# Changes to a minibinder against 2'-deoxynucleoside 5'-phosphate N-hydrolase 1

The target is 2'-deoxynucleoside 5'-phosphate N-hydrolase 1 from the Patescibacteria group.

Target sequence: MLIYFTGSFAGKKTQLGNYTKIIEYLESKGHTVIADHIVQTEEKEIQYEKKEERLAFHEQLEKWLSSCDFVVAETTYPSISVGFEISLALHRGKPVLLLHANPDPPTLIAHHKNENLVCERYTSDTLPQIIDEFIQYAQGNEDTRFTFFVTPRISSYLDEVSRKKKMPKSVYLRRLIEADMHHPHS

Starting binder sequence: SRIRWRFDGREIVIRNREDARRYLSDEQLAALERVLDRHPLSFESLFSGEYGPGAEYDADKGSSPFLLFLAMLIMMILQGYDVDDLF

The predicted pose of the binder on its target:
């Protein structure tokens, strides 16, 4: 599949290793990743002070987003441009995976309820499974998203299980429900 | 159309530029508008129908992606980020 990758350009000074891990994992699974605009571009080349330059970048961005199958955004370091790219991708109906390494509460985007948007905290250990489950979701087209409140006790248990199993909370919950589906009710 | 969400124990409600002025200084509002222009957006385009067709934004209930972008940008400004430096 063709994947549009984005992340804070300023964040490269602390997050380039994480960007590289994500891109390399996606490529190892046989995907083509559009990422040179982040990993190969120098910082001062992305400043667009003239309207013509900003419009030209916007046109290029539209071409990338129209041709890609889905978007992966690394959001640990905050970025306005990444936020805009996510918004545009969602407007075009593209599946978007938001990845952050910080334990810190998510941004406003992370709480946004859109069936095409998945936000996950990752580590080196959980990253492969998060990506694999997202790709399965993106390829399914018919998957839906459900959100509900949990008690503090449930939240604490999910934190503990996620750490012990090195498994994202969402993956753990999905597997519990799928296991229950094999034991039909009355 | 409008956007509505909570920040730091208060509710923020934006329907137009004048509403944004209630929460942002003149300098902050100017910075907000510079960022919107760079993504060729404006308060008018966000609330006129192309990107916000009568929908209301509520962070707890879902919304238009471009109104979400506006809310995110206002949040970053209120949290003290220099949005001119975060491109």
């Amino acid at each position: 599949m063709l994947i549009y990758f984005t992340g804070s350009f300023a964040g490269k000074k602390t997050q380039l290793g994480n960007y590289t891990k994500i891109i390399e994992y996606l490529e190892s699974k046989g995907h083509t990743v559009i990422a040179d605009h982040i990993v190969q571009t120098e910082e001062k080349e992305i400043q667009y002070e003239k309207k013509e330059e900003r419009l030209a970048f916007h046109e290029q961005l539209e071409k990338w987003l129209s041709s890609c199958d889905f978007v992966v955004a690394e959001t640990t370091y905050p970025s306005i441009s990444v936020g805009f790219e996510i918004s545009l991708a969602l407007h075009r109906g593209k599946p978007v995976l938001l990845l952050h390494a910080n334990p810190d509460p998510p941004t406003l985007i992370a709480h946004h309820k859109n069936e095409n948007l998945v936000c996950e905290r990752y580590t080196s250990d959980t990253l492969p499974q998060i990506i694999d489950e997202f790709i399965q979701y993106a390829q399914g087209n018919e998957d839906t998203r459900f959100t509900f409140f949990v008690t503090p006790r449930i939240s604490s248990y999910l934190d503990e299980v996620s750490r012990k199993k090195k498994m994202p909370k969402s993956v753990y919950l999905r597997r519990l429900i799928e296991a229950d589906m094999h034991h039909p009710h009355s | 159309s409008r956007i509505r969400w909570r920040f730091d124990g208060r509710e923020i409600v934006i329907r137009n530029r004048e509403d944004a002025r209630r929460y942002l200084s003149d300098e902050q509002l100017a910075a907000l508008e510079r960022v919107l222009d760079r993504h060729p957006l404006s308060f008018e385009s966000l609330f006129s129908g192309e990107y916000g067709p009568g929908a209301e934004y509520d962070a707890d209930k879902g919304s238009s992606p471009f109104l979400l972008f506006l809310a995110m940008l206002i949040m970053m400004i209120l949290q003290g980020y220099d949005v001119d430096d975060l491109f």

None of these binders has been made or tested, so every structure and binding effect is computed rather than measured.

1. Does the S63G+M75H mutant improve on the starting binder? Yes, binding is predicted to improve. Binder M75 has no steady partner, whereas H75 rests against target loop residues T107 and L108. G63 grazes target H112, as the serine does, and also K113, while binder Y57 gains contact with H112. The binder seems to cover this target loop more fully, though this mutant cannot divide the credit between the changes. Both are carried forward.

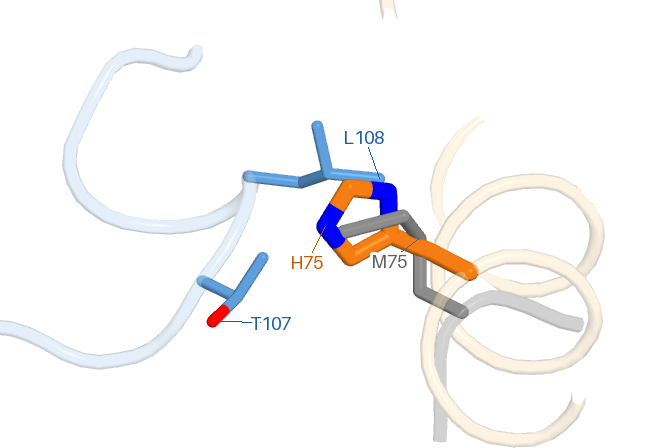
M75H beside target T107 and L108, with the old side chain in gray, the new one in orange and target residues in blue. Only one of the repeated predictions is pictured each time, with dashes for its possible hydrogen bonds; the text follows the consensus of the predictions, so the two can differ.

2. Could H39K+G62W+F69M give the best design so far a tighter hold? No, the predicted hold is far looser. Before the changes, binder H39 touches target F84, G62 skims target H112 and K113, and F69 lies across target I80, G83 and F84. The mutant cannot be placed reliably, so its contacts are unknown. Removing an aromatic ring from that hydrophobic patch may be costly, but any of the changes could be responsible.

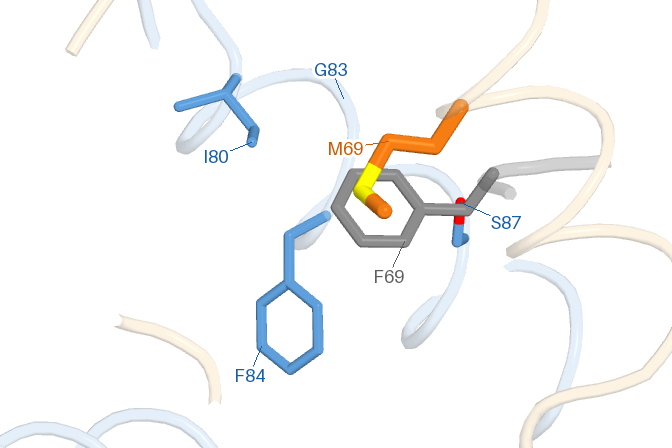
F69M with target I80, G83, F84 and S87.

3. Does P65W+L86V reduce binding? Yes, it is predicted to. W65 keeps the proline's backbone hydrogen bond to target S87 and its contact with L90, and reaches further to H91, H112, N114 and L117. V86 touches target S79 and I80 but lacks the leucine's backbone-to-backbone hydrogen bond with I80, and binder L68 leaves target L108. These losses may outweigh the extra surface that tryptophan covers.

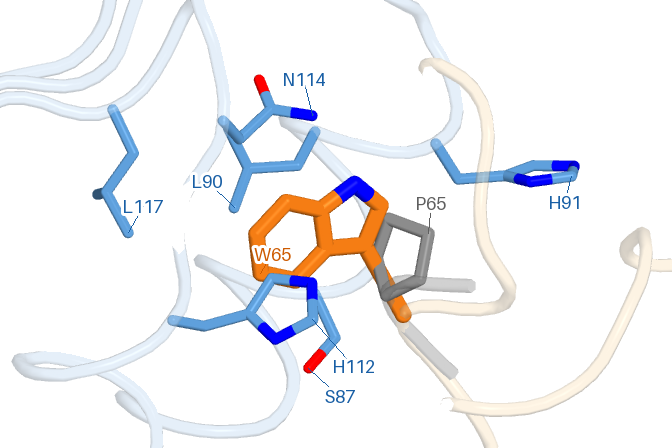
P65W with target S87, L90, H91, H112, N114 and L117.

4. Is V35W+P65Y+F66L an improvement in binding? No, it is a large predicted regression. In the best design so far, binder V35 meets target I80, P65 sits against target S87 and L90, and F66 spans target F84, S87, L88 and H91. No dependable arrangement emerges for the mutant. Large rings replacing compact valine and proline might crowd the interface, but their effect cannot be separated from that of F66L.

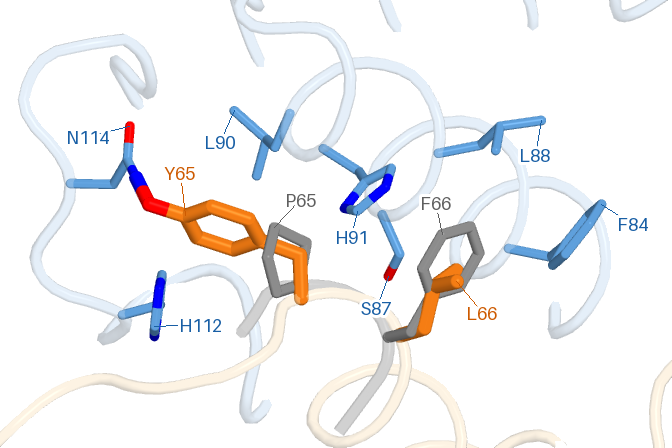
P65Y+F66L with target F84, S87, L88, L90, H91, H112 and N114.

5. Could F66M tighten the binder's hold? Yes, the predicted hold is far tighter. Located in the binder's fourth helix, M66 meets the same target residues as the phenylalanine: F84, S87, L88 and H91. Elsewhere, binder D37 gains a salt bridge to target R54, H39 a hydrogen bond to target S81, and P40 a contact with target L55. Flexible methionine may fit this helical surface better than a rigid ring, letting other parts of the binder settle. The change is kept.

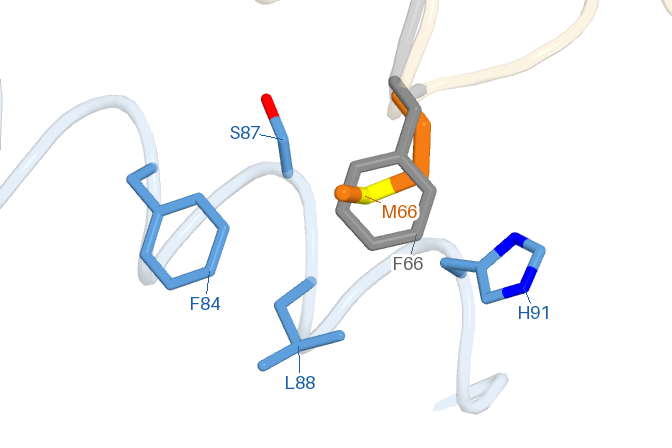
F66M with target F84, S87, L88 and H91.

6. Does G63F weaken binding? Yes, modelled binding is weaker. Either residue at this binder loop position only grazes target H112, so the ring adds little. Meanwhile, binder Y57 loses target H112 and binder H75 loses target T107. Glycine may allow a loop shape that keeps those residues in place.

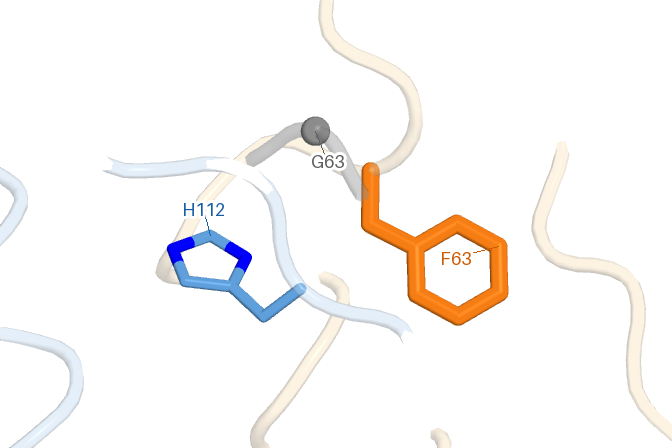
G63F near target H112, with the old binder laid onto the new pose.

7. Does the K61R+P65V+L68M mutant bind better? No, the prediction is a regression. R61 loses the lysine's faint contact with target K113. V65 touches target S87, L90, H91 and H112 but lacks the proline's backbone hydrogen bond to S87. M68 keeps target I109 and H112 while giving up L108, and binder M72 leaves target G83. The lost bond and the thinner hydrophobic contact could both contribute.

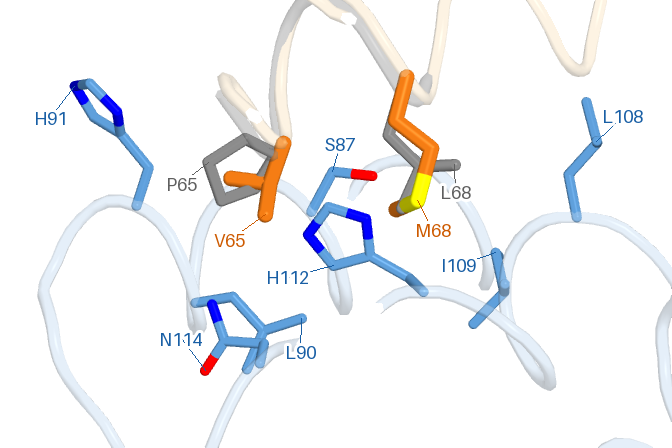
P65V+L68M with target S87, L90, H91, L108, I109, H112 and N114.

8. Could G63S give the binder a firmer hold? No, the computed hold is looser. Serine, the starting residue, skims target H112 just as glycine does, so the contacts do not explain the result. This reversal does isolate a benefit from G63. Since phenylalanine also fares worse here, glycine's backbone freedom is a plausible reason.

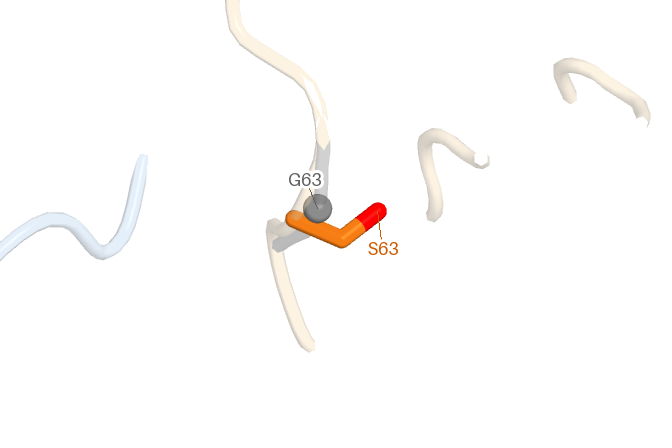
G63S, with no target residue close enough to be drawn.

9. Does W5S+M66F reduce binding? Yes, predicted binding falls sharply. W5, on the binder's first strand, leans on target L108, whereas serine makes no lasting contact. F66 keeps target F84, L88 and H91 but loses S87. Salt bridges from binder D37 and E50 to target R54 and R92, respectively, disappear, as does binder P40's contact with target L55. Mutant 5 suggests that restoring phenylalanine accounts for much of the decline, though W5S may add to it.

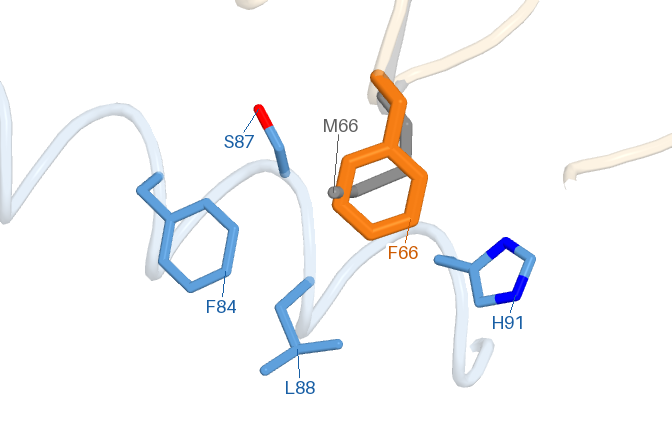
M66F with target F84, S87, L88 and H91.

10. Does H39N represent an improvement in binding? No, a regression is predicted. In this binder loop, histidine touches target F84 and hydrogen-bonds to target S81. Asparagine retains only the F84 contact, and binder M72 parts from target G83. An amide can form hydrogen bonds, but this one may be too short or poorly angled to engage S81.

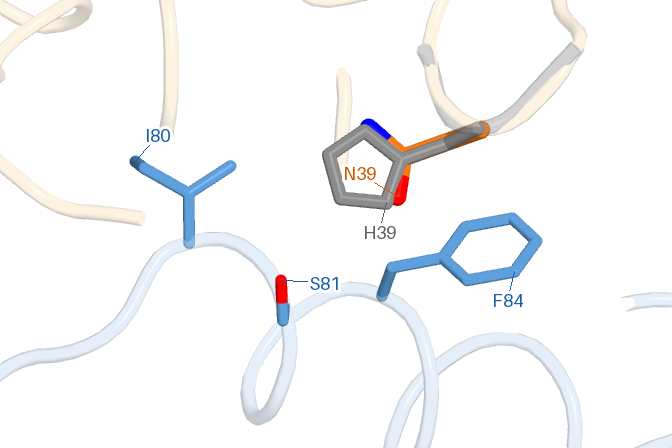
H39N with target I80, S81 and F84.

11. Could H39Y+Y57F+L73I strengthen the hold on the target? Yes, a tighter hold is expected. Y39 keeps the histidine's contact with target F84 and its hydrogen bond to S81, while also lying against I80 and S81 and bonding to the S81 backbone. F57 still meets target H112, and I73 still meets target I80. The gain comes despite losing the salt bridges to target R54 and R92 and binder P40's contact with target H58. Tyrosine's ring and hydroxyl offer a plausible explanation, but the changes are not tested separately. All three are carried forward.

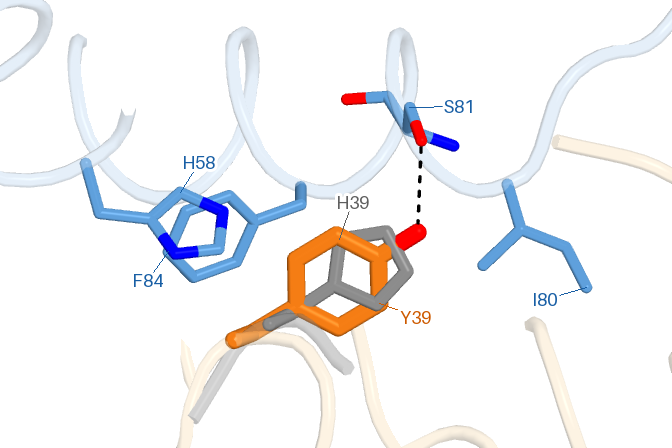
H39Y with target H58, I80, S81 and F84.

12. Does R38F+M66T+L68M lessen binding? Yes, it lowers predicted binding. F38 removes a positive charge near target R54, touches Y48 as well as R54, and makes a backbone hydrogen bond to the latter. However, short, polar T66 only brushes target S87 and H91, abandoning F84 and L88, and M68 again lacks target L108. Binder P40 and Y51 lose target L55 and H91, respectively, and P65 loses its bond to target S87. Poorer hydrophobic contact probably outweighs any relief of charge repulsion.

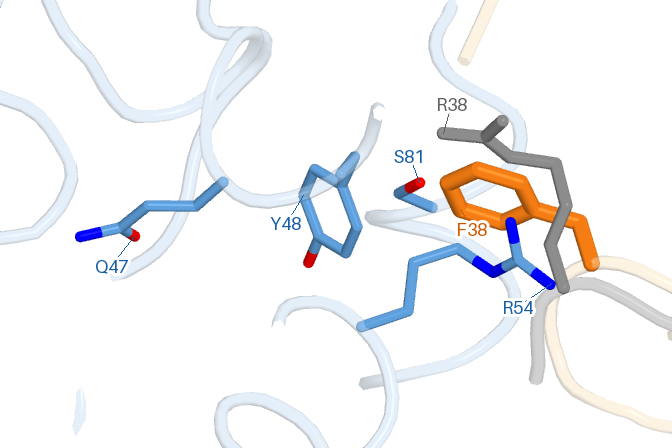
R38F with target Q47, Y48, R54 and S81.

13. Does Y39W+F57L+L86T improve binding? No, modelled binding declines. W39 covers target I80, S81 and F84 but makes none of tyrosine's hydrogen bonds. L57 scarcely reaches target H112, which the phenylalanine rests against. T86 preserves the backbone bond to target I80 without leucine's close packing there, and binder F87 loses its backbone hydrogen bond to target S79. Each position gives something up, so the cost may be shared.

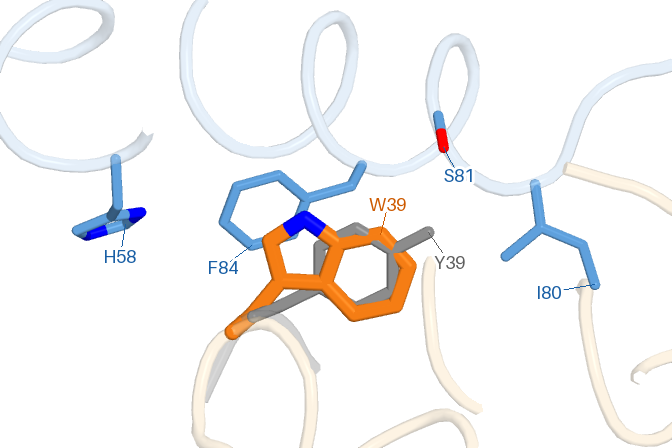
Y39W with target H58, I80, S81 and F84.

14. Could Y39Q make the binder hold more tightly? No, the predicted hold loosens. Q39 keeps target F84 and makes a backbone hydrogen bond to target H58, which binder P40 now touches too. Tyrosine's interactions with target I80 and S81 vanish, along with binder M72's contact with target G83 and F87's bond to target S79. As with asparagine, an amide seems a poor substitute for a ring that can bond to S81.

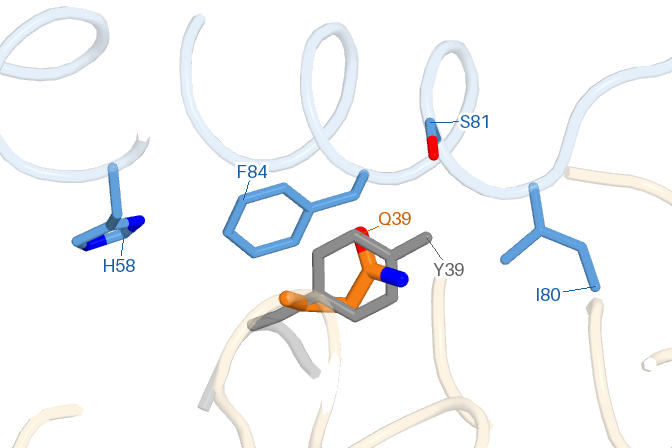
Y39Q with target H58, I80, S81 and F84.

15. Does Y51R+M76Q+V83I reduce binding? Yes, a reduction is predicted. R51 keeps the tyrosine's contact with target H91, and I83 keeps the valine's with target I80. Where M76 presses against I80, Q76 only skims it and target P78, although binder M72 gains target L108. A polar amide beside hydrophobic I80 is a plausible cost, but the other changes may matter too.

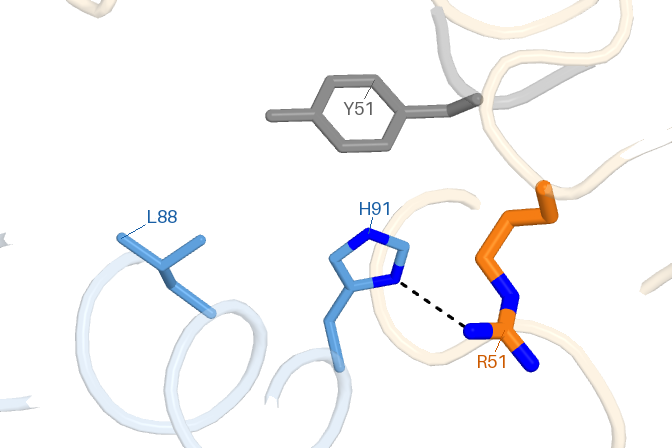
Y51R with target L88 and H91.

16. Is K61E an improvement in binding? No, predicted binding is about the same. Lysine and glutamate at this binder loop position both make only glancing contact with target K113. Reversing the charge might be expected to attract that lysine, but no salt bridge appears, perhaps because the pair stays exposed to water. The change is not kept.

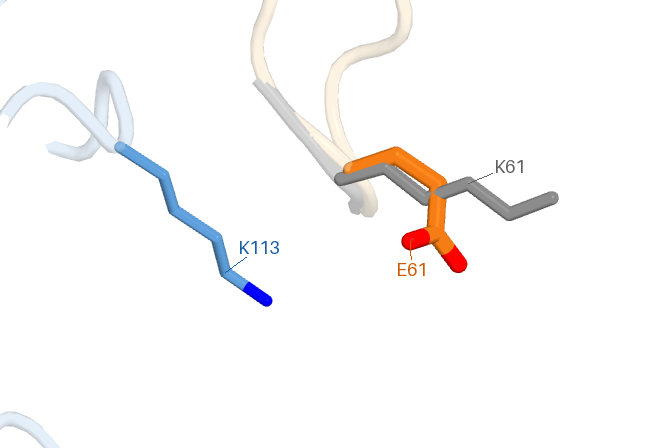
K61E with target K113.

The best design overall is mutant 11, which carries H39Y+Y57F+S63G+F66M+L73I+M75H and is predicted to bind far better than the start.

Its sequence: SRIRWRFDGREIVIRNREDARRYLSDEQLAALERVLDRYPLSFESLFSGEYGPGAEFDADKGGSPMLLFLAMIIHMILQGYDVDDLF

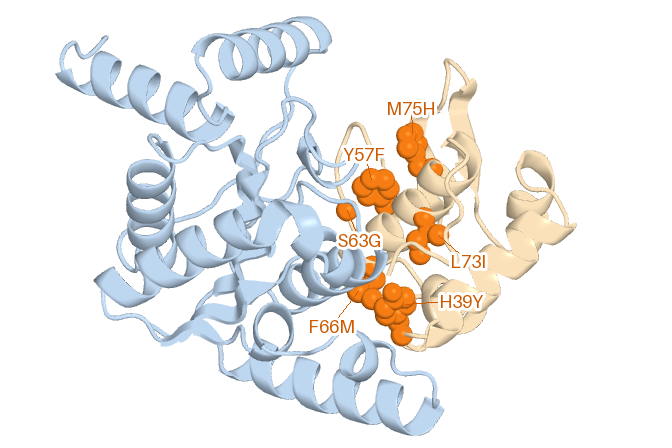
The whole final complex, with the target in pale blue, the binder in pale orange and side chains that differ from the start as orange spheres.

The predictions favor a largely hydrophobic binder helix laid against the target helix that runs from I80 to H91. Binder P65, M66, F69 and M72 form its center, with flexible methionine clearly preferred to phenylalanine at 66. Nonpolar binder residues V35, I73, M76, V83 and L86 surround target I80, while binder W5, F57, L68 and H75 cover the target stretch from T107 to H112.

At binder position 39, they favor a ring that can both touch target F84 and hydrogen-bond to target S81, as tyrosine does, and at 63 they favor glycine. Backbone hydrogen bonds from binder P65, L86 and F87 to target S87, I80 and S79, respectively, complete the interface, while the salt bridges to target R54 and R92 appear dispensable.

The clearest things to avoid in the binder are amides at 39 and serine or phenylalanine at 63. Replacing P65, L68 or L86, or putting polar residues at 66 or 76, also accompanies weaker predicted binding, though only in mutants that carry several changes.